# Nanobody substitutions against a plasmid stabilization system protein

A phenylalanine near the target's C terminus stood out at this site: it projected from a helix and met four side chains of the starting nanobody's CDR2 loop. The target was a plasmid stabilization system protein from Pseudomonadota.

Target sequence: MPRRIVILDSAKVEFKDIKKHVKKEFGESVWNAVNAEYKNSFNLIKNNPEIGSHIDELKELGITNVKYALVRQTRVVYEFDESLVLIHMLIHTRRDFRTHLFKRLFNQ

Starting nanobody: EVQLVESGGGLVQPGRSLTLSCAASGFTVSKAGMGWYRQAPGKQRELVAAILLDMINYADSVKGRFTISRDNAKNSIYLQMNSLRPEDTALYYCAARLLFSGKEYWGQGTQVTVSS

Predicted complex (target, then binder):
């Protein structure tokens, strides 16, 4: 019954950007702490994906298997079923979810 | 099985209007990003209009002339094309982009020809 977790390519790009920004602005030591928080969050989601929060726009459409968890000021958006967790997005809490999703889908 | 079926293309004079329709099956249009694309001879396919949730966007070249809409009851999207110009001549495609999976589906296309 082990659930797999996969970080999708688009989320890897966003993670790389966060890493670059944190290392530049706050240094390696802060980055090591932030990275540990991400790894811990991924493990928690992997083991119990129901702990995340619903995304209102998706819940209204009846989409309940896509949720988010917070790591500092980043929403980690993930999709899950009984065997798999897919990390789709890492978006700043102040960014609009709909706008980000639109840009992702249409490259706008 | 996902299907997108376009209709409503044709030959029209400049300044006239056409409405394109796209009927979807195998998924719900309100749960997808839906778009109209066009490809003119010798050119790259370009996004003309897109709708996702309550958001709509248009290419600059068609803004003010074209209107995308969605009818959830008919599981369809439409493109109202007003004030047509010869440069709008293209094969027009309906496309769906499923949320999160990134899976995309395309219709066969419907030809719009604007000829003076």
């Amino acid at each position: 019954m082990p659930r797999r977790i996969v970080i999708l390519d688009s989320a890897k790009v966003e993670f790389k950007d966060i890493k670059k920004h944190v290392k530049k602005e706050f240094g390696e030591s802060v980055w090591n702490a932030v990275n540990a928080e991400y790894k811990n969050s991924f493990n928690l989601i992997k083991n119990n994906p129901e702990i995340g929060s619903h995304i209102d726009e998706l819940k209204e459409l009846g989409i309940t298997n896509v949720k988010y968890a917070l790591v500092r000021q980043t929403r980690v958006v993930y999709e899950f079923d009984e065997s798999l967790v897919l990390i789709h997005m890492l978006i700043h809490t102040r960014r609009d979810f709909r706008t980000h999703l639109f840009k992702r889908l249409f490259n706008q | 099985e996902v299907q997108l079926v376009e209709s409503g293309g044709g030959l029209v004079q400049p300044g006239r209007s056409l409405t394109l329709s796209c009927a979807a099956s195998g998924f719900t249009v309100s749960k997808a990003g839906m778009g109209w694309y066009r490809q003119a001879p010798g050119k790259q396919r370009e996004l003309v209009a897109a709708i996702l949730l309550d958001m709509i966007n248009y290419a600059d070249s068609v803004k003010g002339r074209f209107t995308i809409s969605r009818d959830n009851a008919k599981n369809s999207i439409y493109l109202q094309m007003n004030s047509l110009r010869p440069e709008d001549t293209a094969l027009y495609y309906c496309a769906a982009r499923l949320l999160f999976s990134g899976k995309e589906y395309w219709g066969q296309g419907t030809q719009v020809t604007v000829s003076s």

Residues are numbered sequentially along each chain, with no antibody numbering scheme. All structures and effects on binding were computed, not measured, and reflect how a structure prediction model judged each interface.

That phenylalanine was target Phe102, and the binder surrounded it with Ala50, Leu52, Met55 and Asn57. Target Leu101, Leu105 and Phe106 extended the hydrophobic face of the helix, while target Arg98 formed a salt bridge with binder Asp54. From CDR3, binder Phe100 reached a second patch, made of target Leu58, Val66 and His88.

Each design was built on, and compared with, the best sequence up to that point, called the parent sequence. All substitutions were in the binder.

## Design 1: Gly33Ser

Gly33Ser, in CDR1, was predicted to weaken binding greatly. The glycine had only grazed target Leu105 and Phe106. With serine, the complex could not be modelled reliably, so there were no new contacts to interpret. A tight, nonpolar space may have been a poor home for any side chain, especially one bearing a hydroxyl. Gly33 was kept.

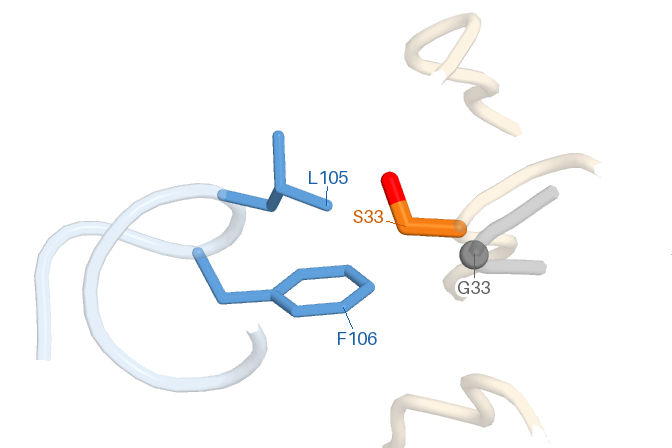
Gly33Ser, with the old residue in gray, the new side chain in orange, and target Leu105 and Phe106 in blue. The close-ups each come from a single predicted structure, whose polar contacts are dashed; the discussion ignores those that don't recur across predictions.

## Design 2: Gly33Ala + Phe100Leu

Together, Gly33Ala + Phe100Leu were predicted to weaken binding. The alanine's methyl group rested against target Leu105 and Phe106. In CDR3, Phe100 had lain against target Leu58, Val66 and His88, with a hydrogen bond from its backbone to that histidine, whereas the leucine met target Glu79 instead. Trading a largely hydrophobic patch for an acidic neighbor was plausibly costly, but either substitution could have contributed. Neither was retained.

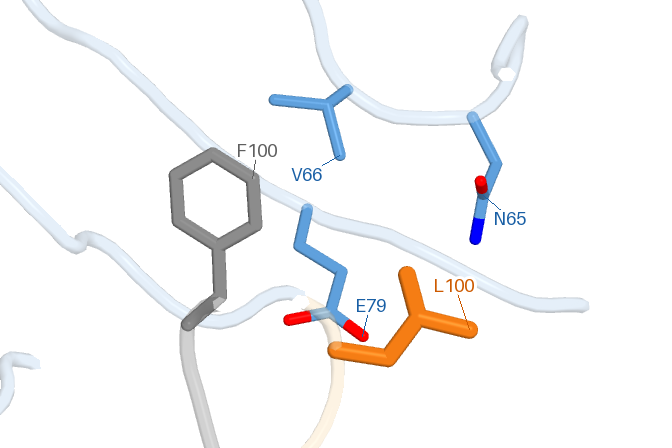
Phe100Leu near target Asn65, Val66 and Glu79, with the old binder superimposed on the new pose.

## Design 3: Arg97Lys

The CDR3 substitution Arg97Lys was predicted to strengthen binding. Both residues made a hydrogen bond to the backbone of target Leu105 and lay against target Leu105 and Phe106. A long aliphatic stem ending in a hydrogen bond donor suits that double role, but the unchanged contacts did not explain why lysine did better. This design became the parent sequence.

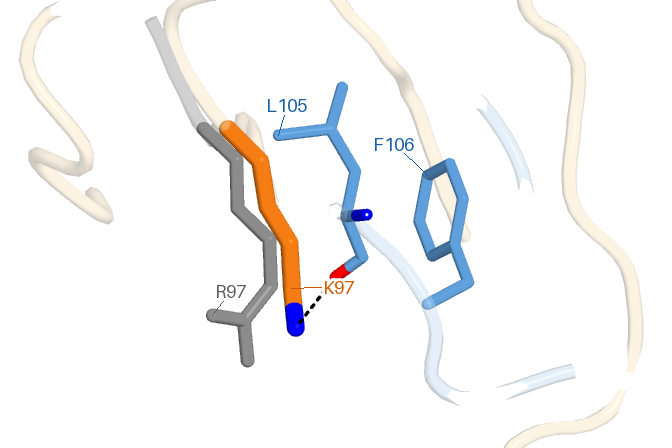
Arg97Lys beside target Leu105 and Phe106.

## Design 4: Lys31Arg + Leu52Gly

Binding was predicted to weaken sharply with Lys31Arg + Leu52Gly. In CDR1, Lys31 had touched target Leu61 and hydrogen-bonded to its backbone, while arginine contacted target Ile63. In CDR2, Leu52 had covered target Leu101, Phe102 and Leu105, but glycine scarcely reached even the phenylalanine.

Elsewhere, binder Leu53 gained a backbone hydrogen bond to target Arg98 and contact with target Leu101, and binder Asp54 came close to the similarly charged target Glu60. Lost hydrophobic packing at position 52 was a likely cause, although the pair did not isolate it. Both substitutions were discarded.

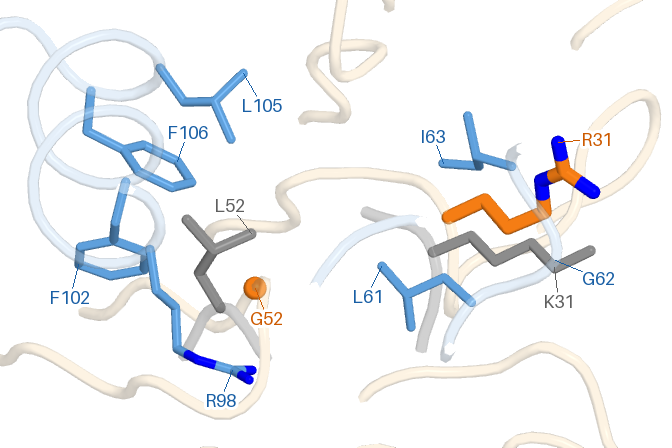
Lys31Arg + Leu52Gly, with target residues including Leu61, Ile63, Arg98, Phe102 and Leu105.

## Design 5: Asp54Glu

Asp54Glu left predicted binding essentially unchanged. The aspartate in CDR2 had formed a salt bridge with target Arg98, which the longer glutamate only brushed. Meanwhile, binder Leu53 gained a backbone hydrogen bond to the same arginine. One interaction may have offset the other, or the salt bridge may have contributed little. The parent sequence kept Asp54.

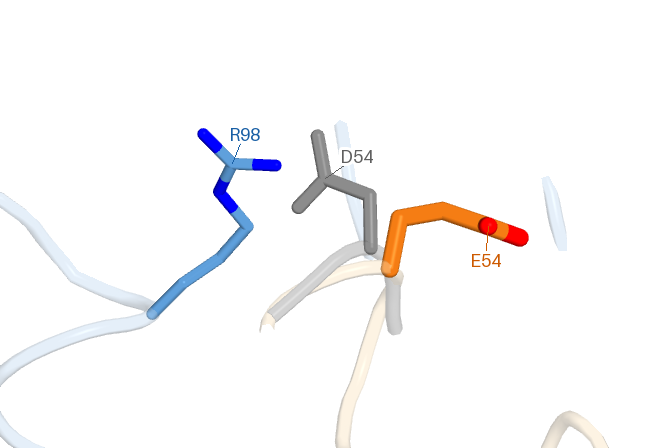
Asp54Glu next to target Arg98.

## Design 6: Asn57Gln

No appreciable change in binding was predicted for Asn57Gln. Both amide side chains leaned on target Phe102, which suggested that this CDR2 position had room for an extra methylene group but gained nothing from it. Asn57 stayed.

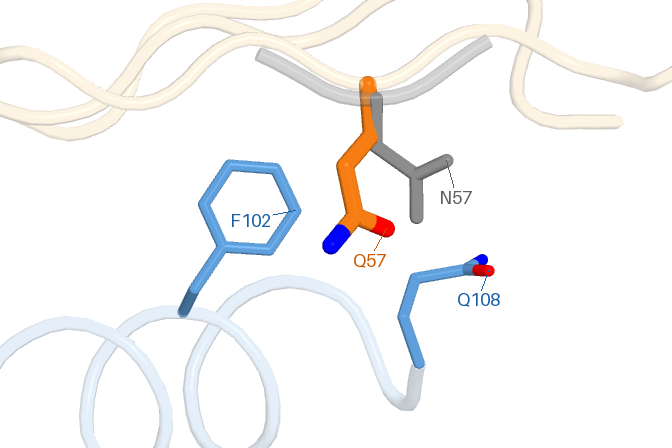
Asn57Gln with target Phe102 and Gln108.

## Design 7: Leu53Phe

Leu53Phe, also in CDR2, was predicted to strengthen binding. In the parent sequence, the leucine had packed only against target Arg98. The phenylalanine kept that contact and added target Glu57, Leu58, Leu61, Phe97 and Leu101. Its broad, nonpolar ring appeared to fill a mostly hydrophobic recess between two helical segments better than leucine could. Phe53 joined Lys97 in the parent sequence.

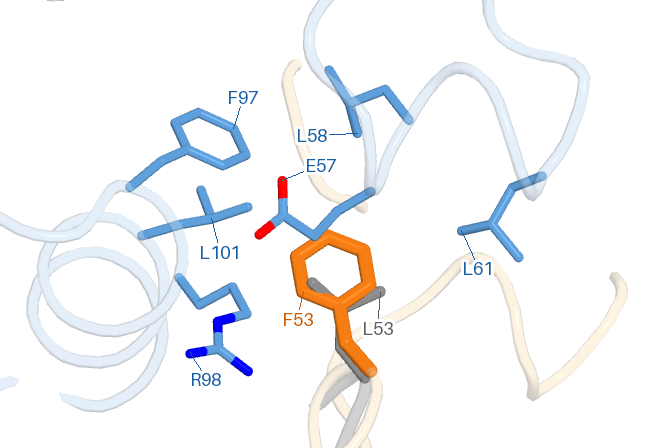
Leu53Phe among target Glu57, Leu58, Leu61, Phe97, Arg98 and Leu101.

## Design 8: Leu99Ile

With Leu99Ile in CDR3, binding was predicted to weaken. Both isomers contacted target Leu101, so the contacts offered no explanation. Isoleucine branches closer to the backbone and may have fitted the loop's conformation less well. Leu99 was retained.

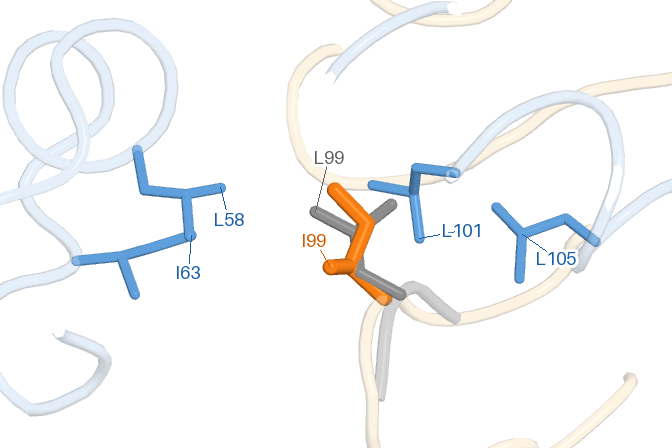
Leu99Ile with target Leu58, Ile63, Leu101 and Leu105.

## Design 9: Phe53Tyr

Phe53Tyr added a single hydroxyl group and was predicted to weaken binding severely. The tyrosine still met target Glu57, Leu61 and Arg98, but lost the phenylalanine's contacts with target Leu58, Phe97 and Leu101, all of them hydrophobic. Burying a hydroxyl without a hydrogen bond partner is costly, so the longer, more polar side chain probably could not settle into the recess. Phe53 remained.

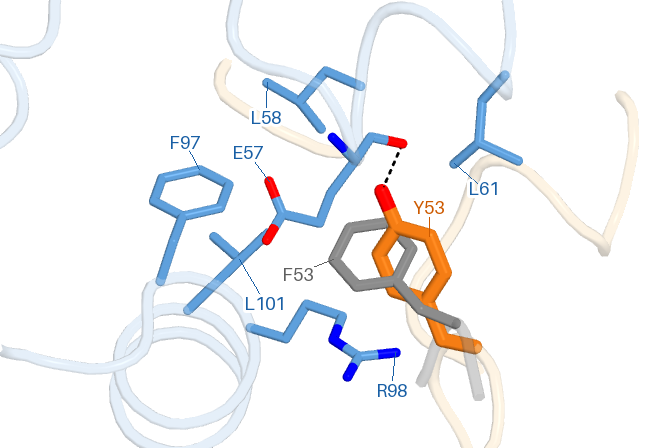
Phe53Tyr among target Glu57, Leu58, Leu61, Phe97, Arg98 and Leu101.

## Design 10: Lys31Trp + Ala50Val

The pair Lys31Trp + Ala50Val was predicted to weaken binding greatly. Tryptophan preserved the lysine's contact with target Leu61 and added a hydrogen bond to its backbone. Valine, like the CDR2 alanine it replaced, touched target Phe102 and Phe106.

The losses lay elsewhere: binder Leu47, in the framework, parted from target Phe106, and binder Phe53 from target Leu58 and Phe97. Extra bulk at either substituted position may have shifted the nanobody enough to loosen other contacts. The parent sequence was unchanged.

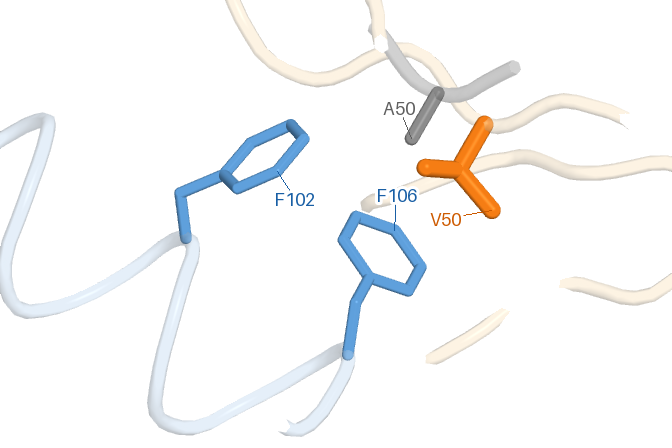
Ala50Val facing target Phe102 and Phe106.

## Design 11: Leu52Ile

Leu52Ile was predicted to weaken binding. Leucine had spanned target Leu101, Phe102 and Leu105, while isoleucine reached only the first two. Because these side chains have the same size and similar hydrophobicity, the result pointed to shape: leucine's more distant branch seemed better placed to bridge adjacent turns of the helix. Leu52 was kept.

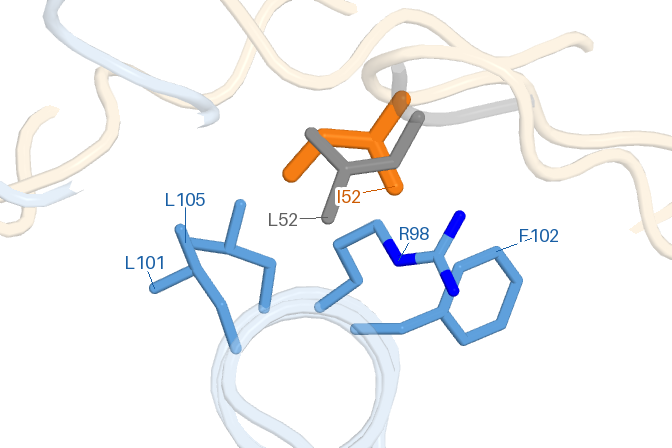
Leu52Ile beside target Arg98, Leu101, Phe102 and Leu105.

## Design 12: Lys31Val + Gly33Met

Two CDR1 substitutions, Lys31Val + Gly33Met, were predicted to weaken binding by a wide margin. Valine maintained the contact with target Leu61. Methionine pressed against target Phe102, Leu105 and Phe106, where glycine had made almost no contact, and binder Asn57 also reached target Phe106.

However, binder Leu52 lost target Leu105, and binder Phe53 lost target Leu58 and Phe97. Methionine may have acted as a wedge, making its own contacts at the expense of others. That reading fitted the earlier designs at position 33, though a contribution from Val31 could not be excluded. Neither substitution was carried forward.

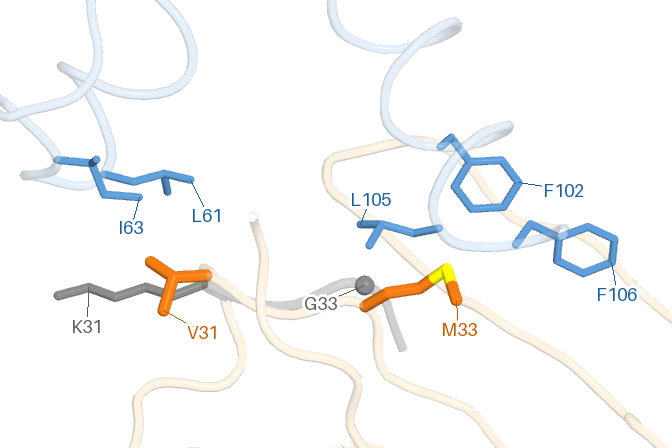
Lys31Val + Gly33Met with target Leu61, Ile63, Phe102, Leu105 and Phe106.

## Design 13: Leu99Ser + Phe100Leu

Much weaker binding was predicted for Leu99Ser + Phe100Leu. Serine gave up the packing against target Leu101 and only skimmed target Ile63 and Leu105. Binder Leu100 kept target Val66 and His88, but exchanged target Leu58 for target Leu101 and Arg104. Binder Phe53 again lost target Leu58 and Phe97. Shrinking two adjacent CDR3 side chains probably removed too much hydrophobic surface, although their separate effects were unresolved. Both were rejected.

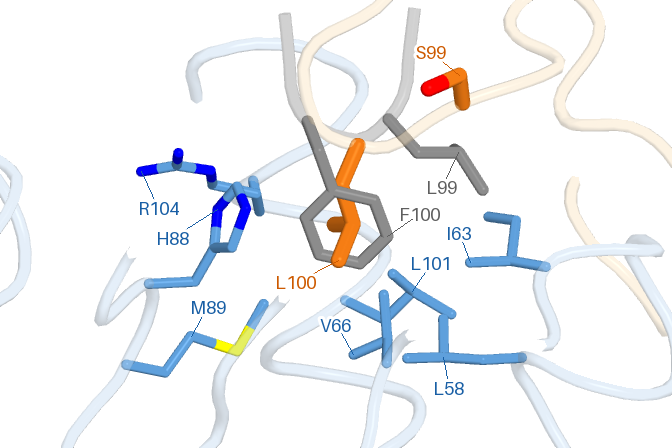
Leu99Ser + Phe100Leu, with target residues including Leu58, Ile63, Val66, His88, Leu101 and Arg104.

## Design 14: Leu52Tyr

Leu52Tyr was predicted to weaken binding sharply. Tyrosine touched the same target residues as leucine, namely Leu101, Phe102 and Leu105. Binder Leu99 even gained target Leu105, and binder Phe100 gained target Met89. Yet the neighboring binder Phe53 lost target Leu58, Phe97 and Leu101, suggesting that the larger residue at position 52 displaced it from its recess. The parent sequence retained Leu52.

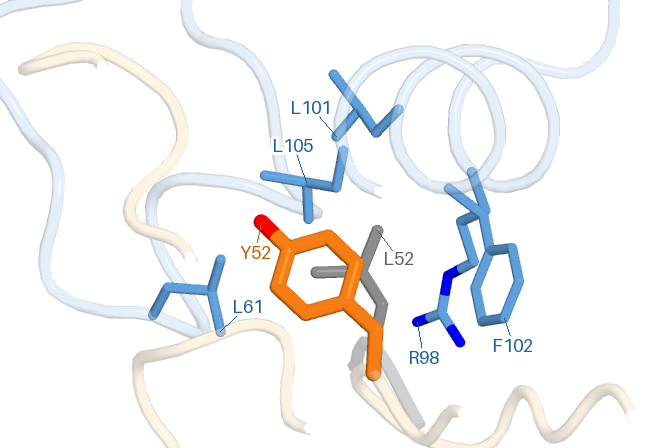
Leu52Tyr with target Leu61, Arg98, Leu101, Phe102 and Leu105.

## Design 15: Ser30Arg + Leu98Gly

Binding was predicted to strengthen with Ser30Arg + Leu98Gly. In CDR1, serine had hardly reached target Leu61, whereas arginine lay against it and formed a salt bridge with target Glu60. At CDR3 position 98, leucine and glycine alike made only marginal contact with target Leu105. Binder Phe100 also gained contact with target Phe97.

Arginine's long stem and positive tip suited a leucine beside a glutamate, while glycine may have let CDR3 adjust. Neither was tested alone, so the gain belonged to the pair, and both entered the parent sequence.

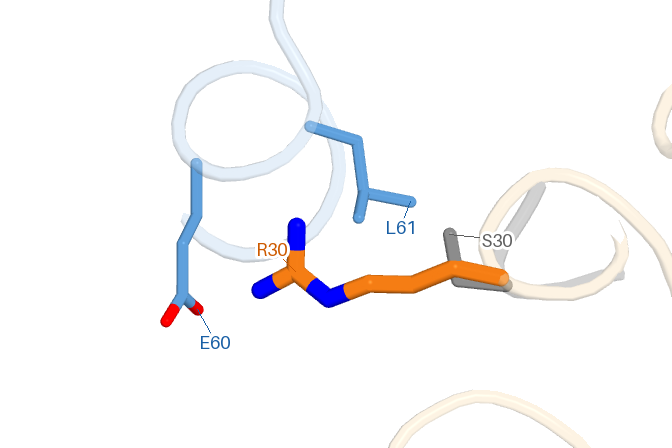
Ser30Arg beside target Glu60 and Leu61.

## Design 16: Asn57Glu

Predicted binding stayed about level with Asn57Glu. Glutamate rested on target Phe102 just as asparagine had. Together with the glutamine result, this suggested that the polar end of the side chain remained accessible to solvent, where a charge made little difference. Asn57 was kept.

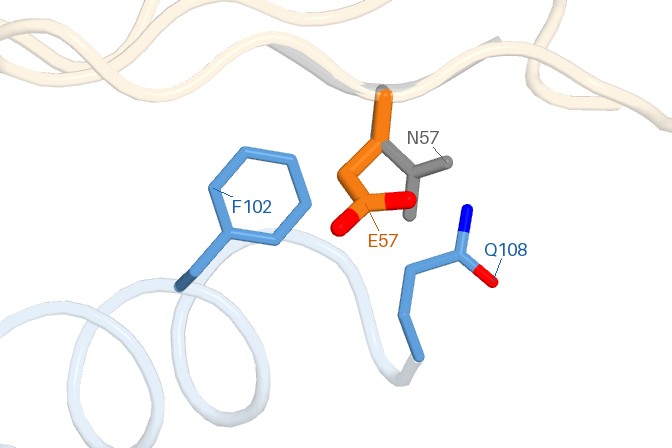
Asn57Glu with target Phe102 and Gln108.

## The best design: Ser30Arg + Leu53Phe + Arg97Lys + Leu98Gly

Design 15 ranked highest overall. It was predicted to bind far more strongly than the starting nanobody, and its interface was modelled with confidence.

Final sequence: EVQLVESGGGLVQPGRSLTLSCAASGFTVRKAGMGWYRQAPGKQRELVAAILFDMINYADSVKGRFTISRDNAKNSIYLQMNSLRPEDTALYYCAAKGLFSGKEYWGQGTQVTVSS

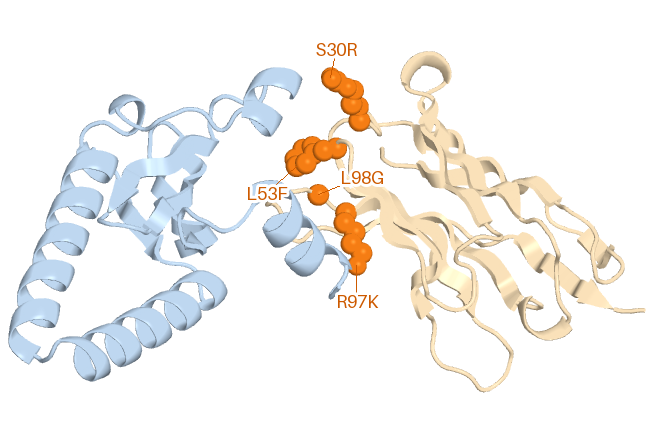
The whole final complex, with the target in pale blue, the binder in pale orange, and side chains that differ from the start as orange spheres.

## What this target wanted from a binder

The predictions favored a closely fitted hydrophobic core. Binder Phe53 occupied the recess lined by target Leu58, Leu61, Phe97 and Leu101, and binder Leu52 spanned target Leu101, Phe102 and Leu105. In CDR3, leucine was preferred to isoleucine at position 99. Binder Phe100 covered the patch around target Val66 and His88, though it was replaced only in paired substitutions.

Around that core, the predictions favored lysine over arginine at binder position 97, next to the backbone of target Leu105. They also favored binder Arg30, opposite target Glu60, in combination with binder Gly98. Binder position 54 tolerated either acidic residue, and position 57 accepted asparagine, glutamine or glutamate.

The predictions argued against a hydroxyl on the ring at binder position 53 and against reshaping or enlarging Leu52. They also favored leaving binder Gly33 and Ala50 small, although the evidence for Ala50 came from one paired design. Added bulk was best avoided wherever it disturbed binder Phe53: every design in which that position lost contact with target Leu58 and Phe97 was predicted to bind far more weakly.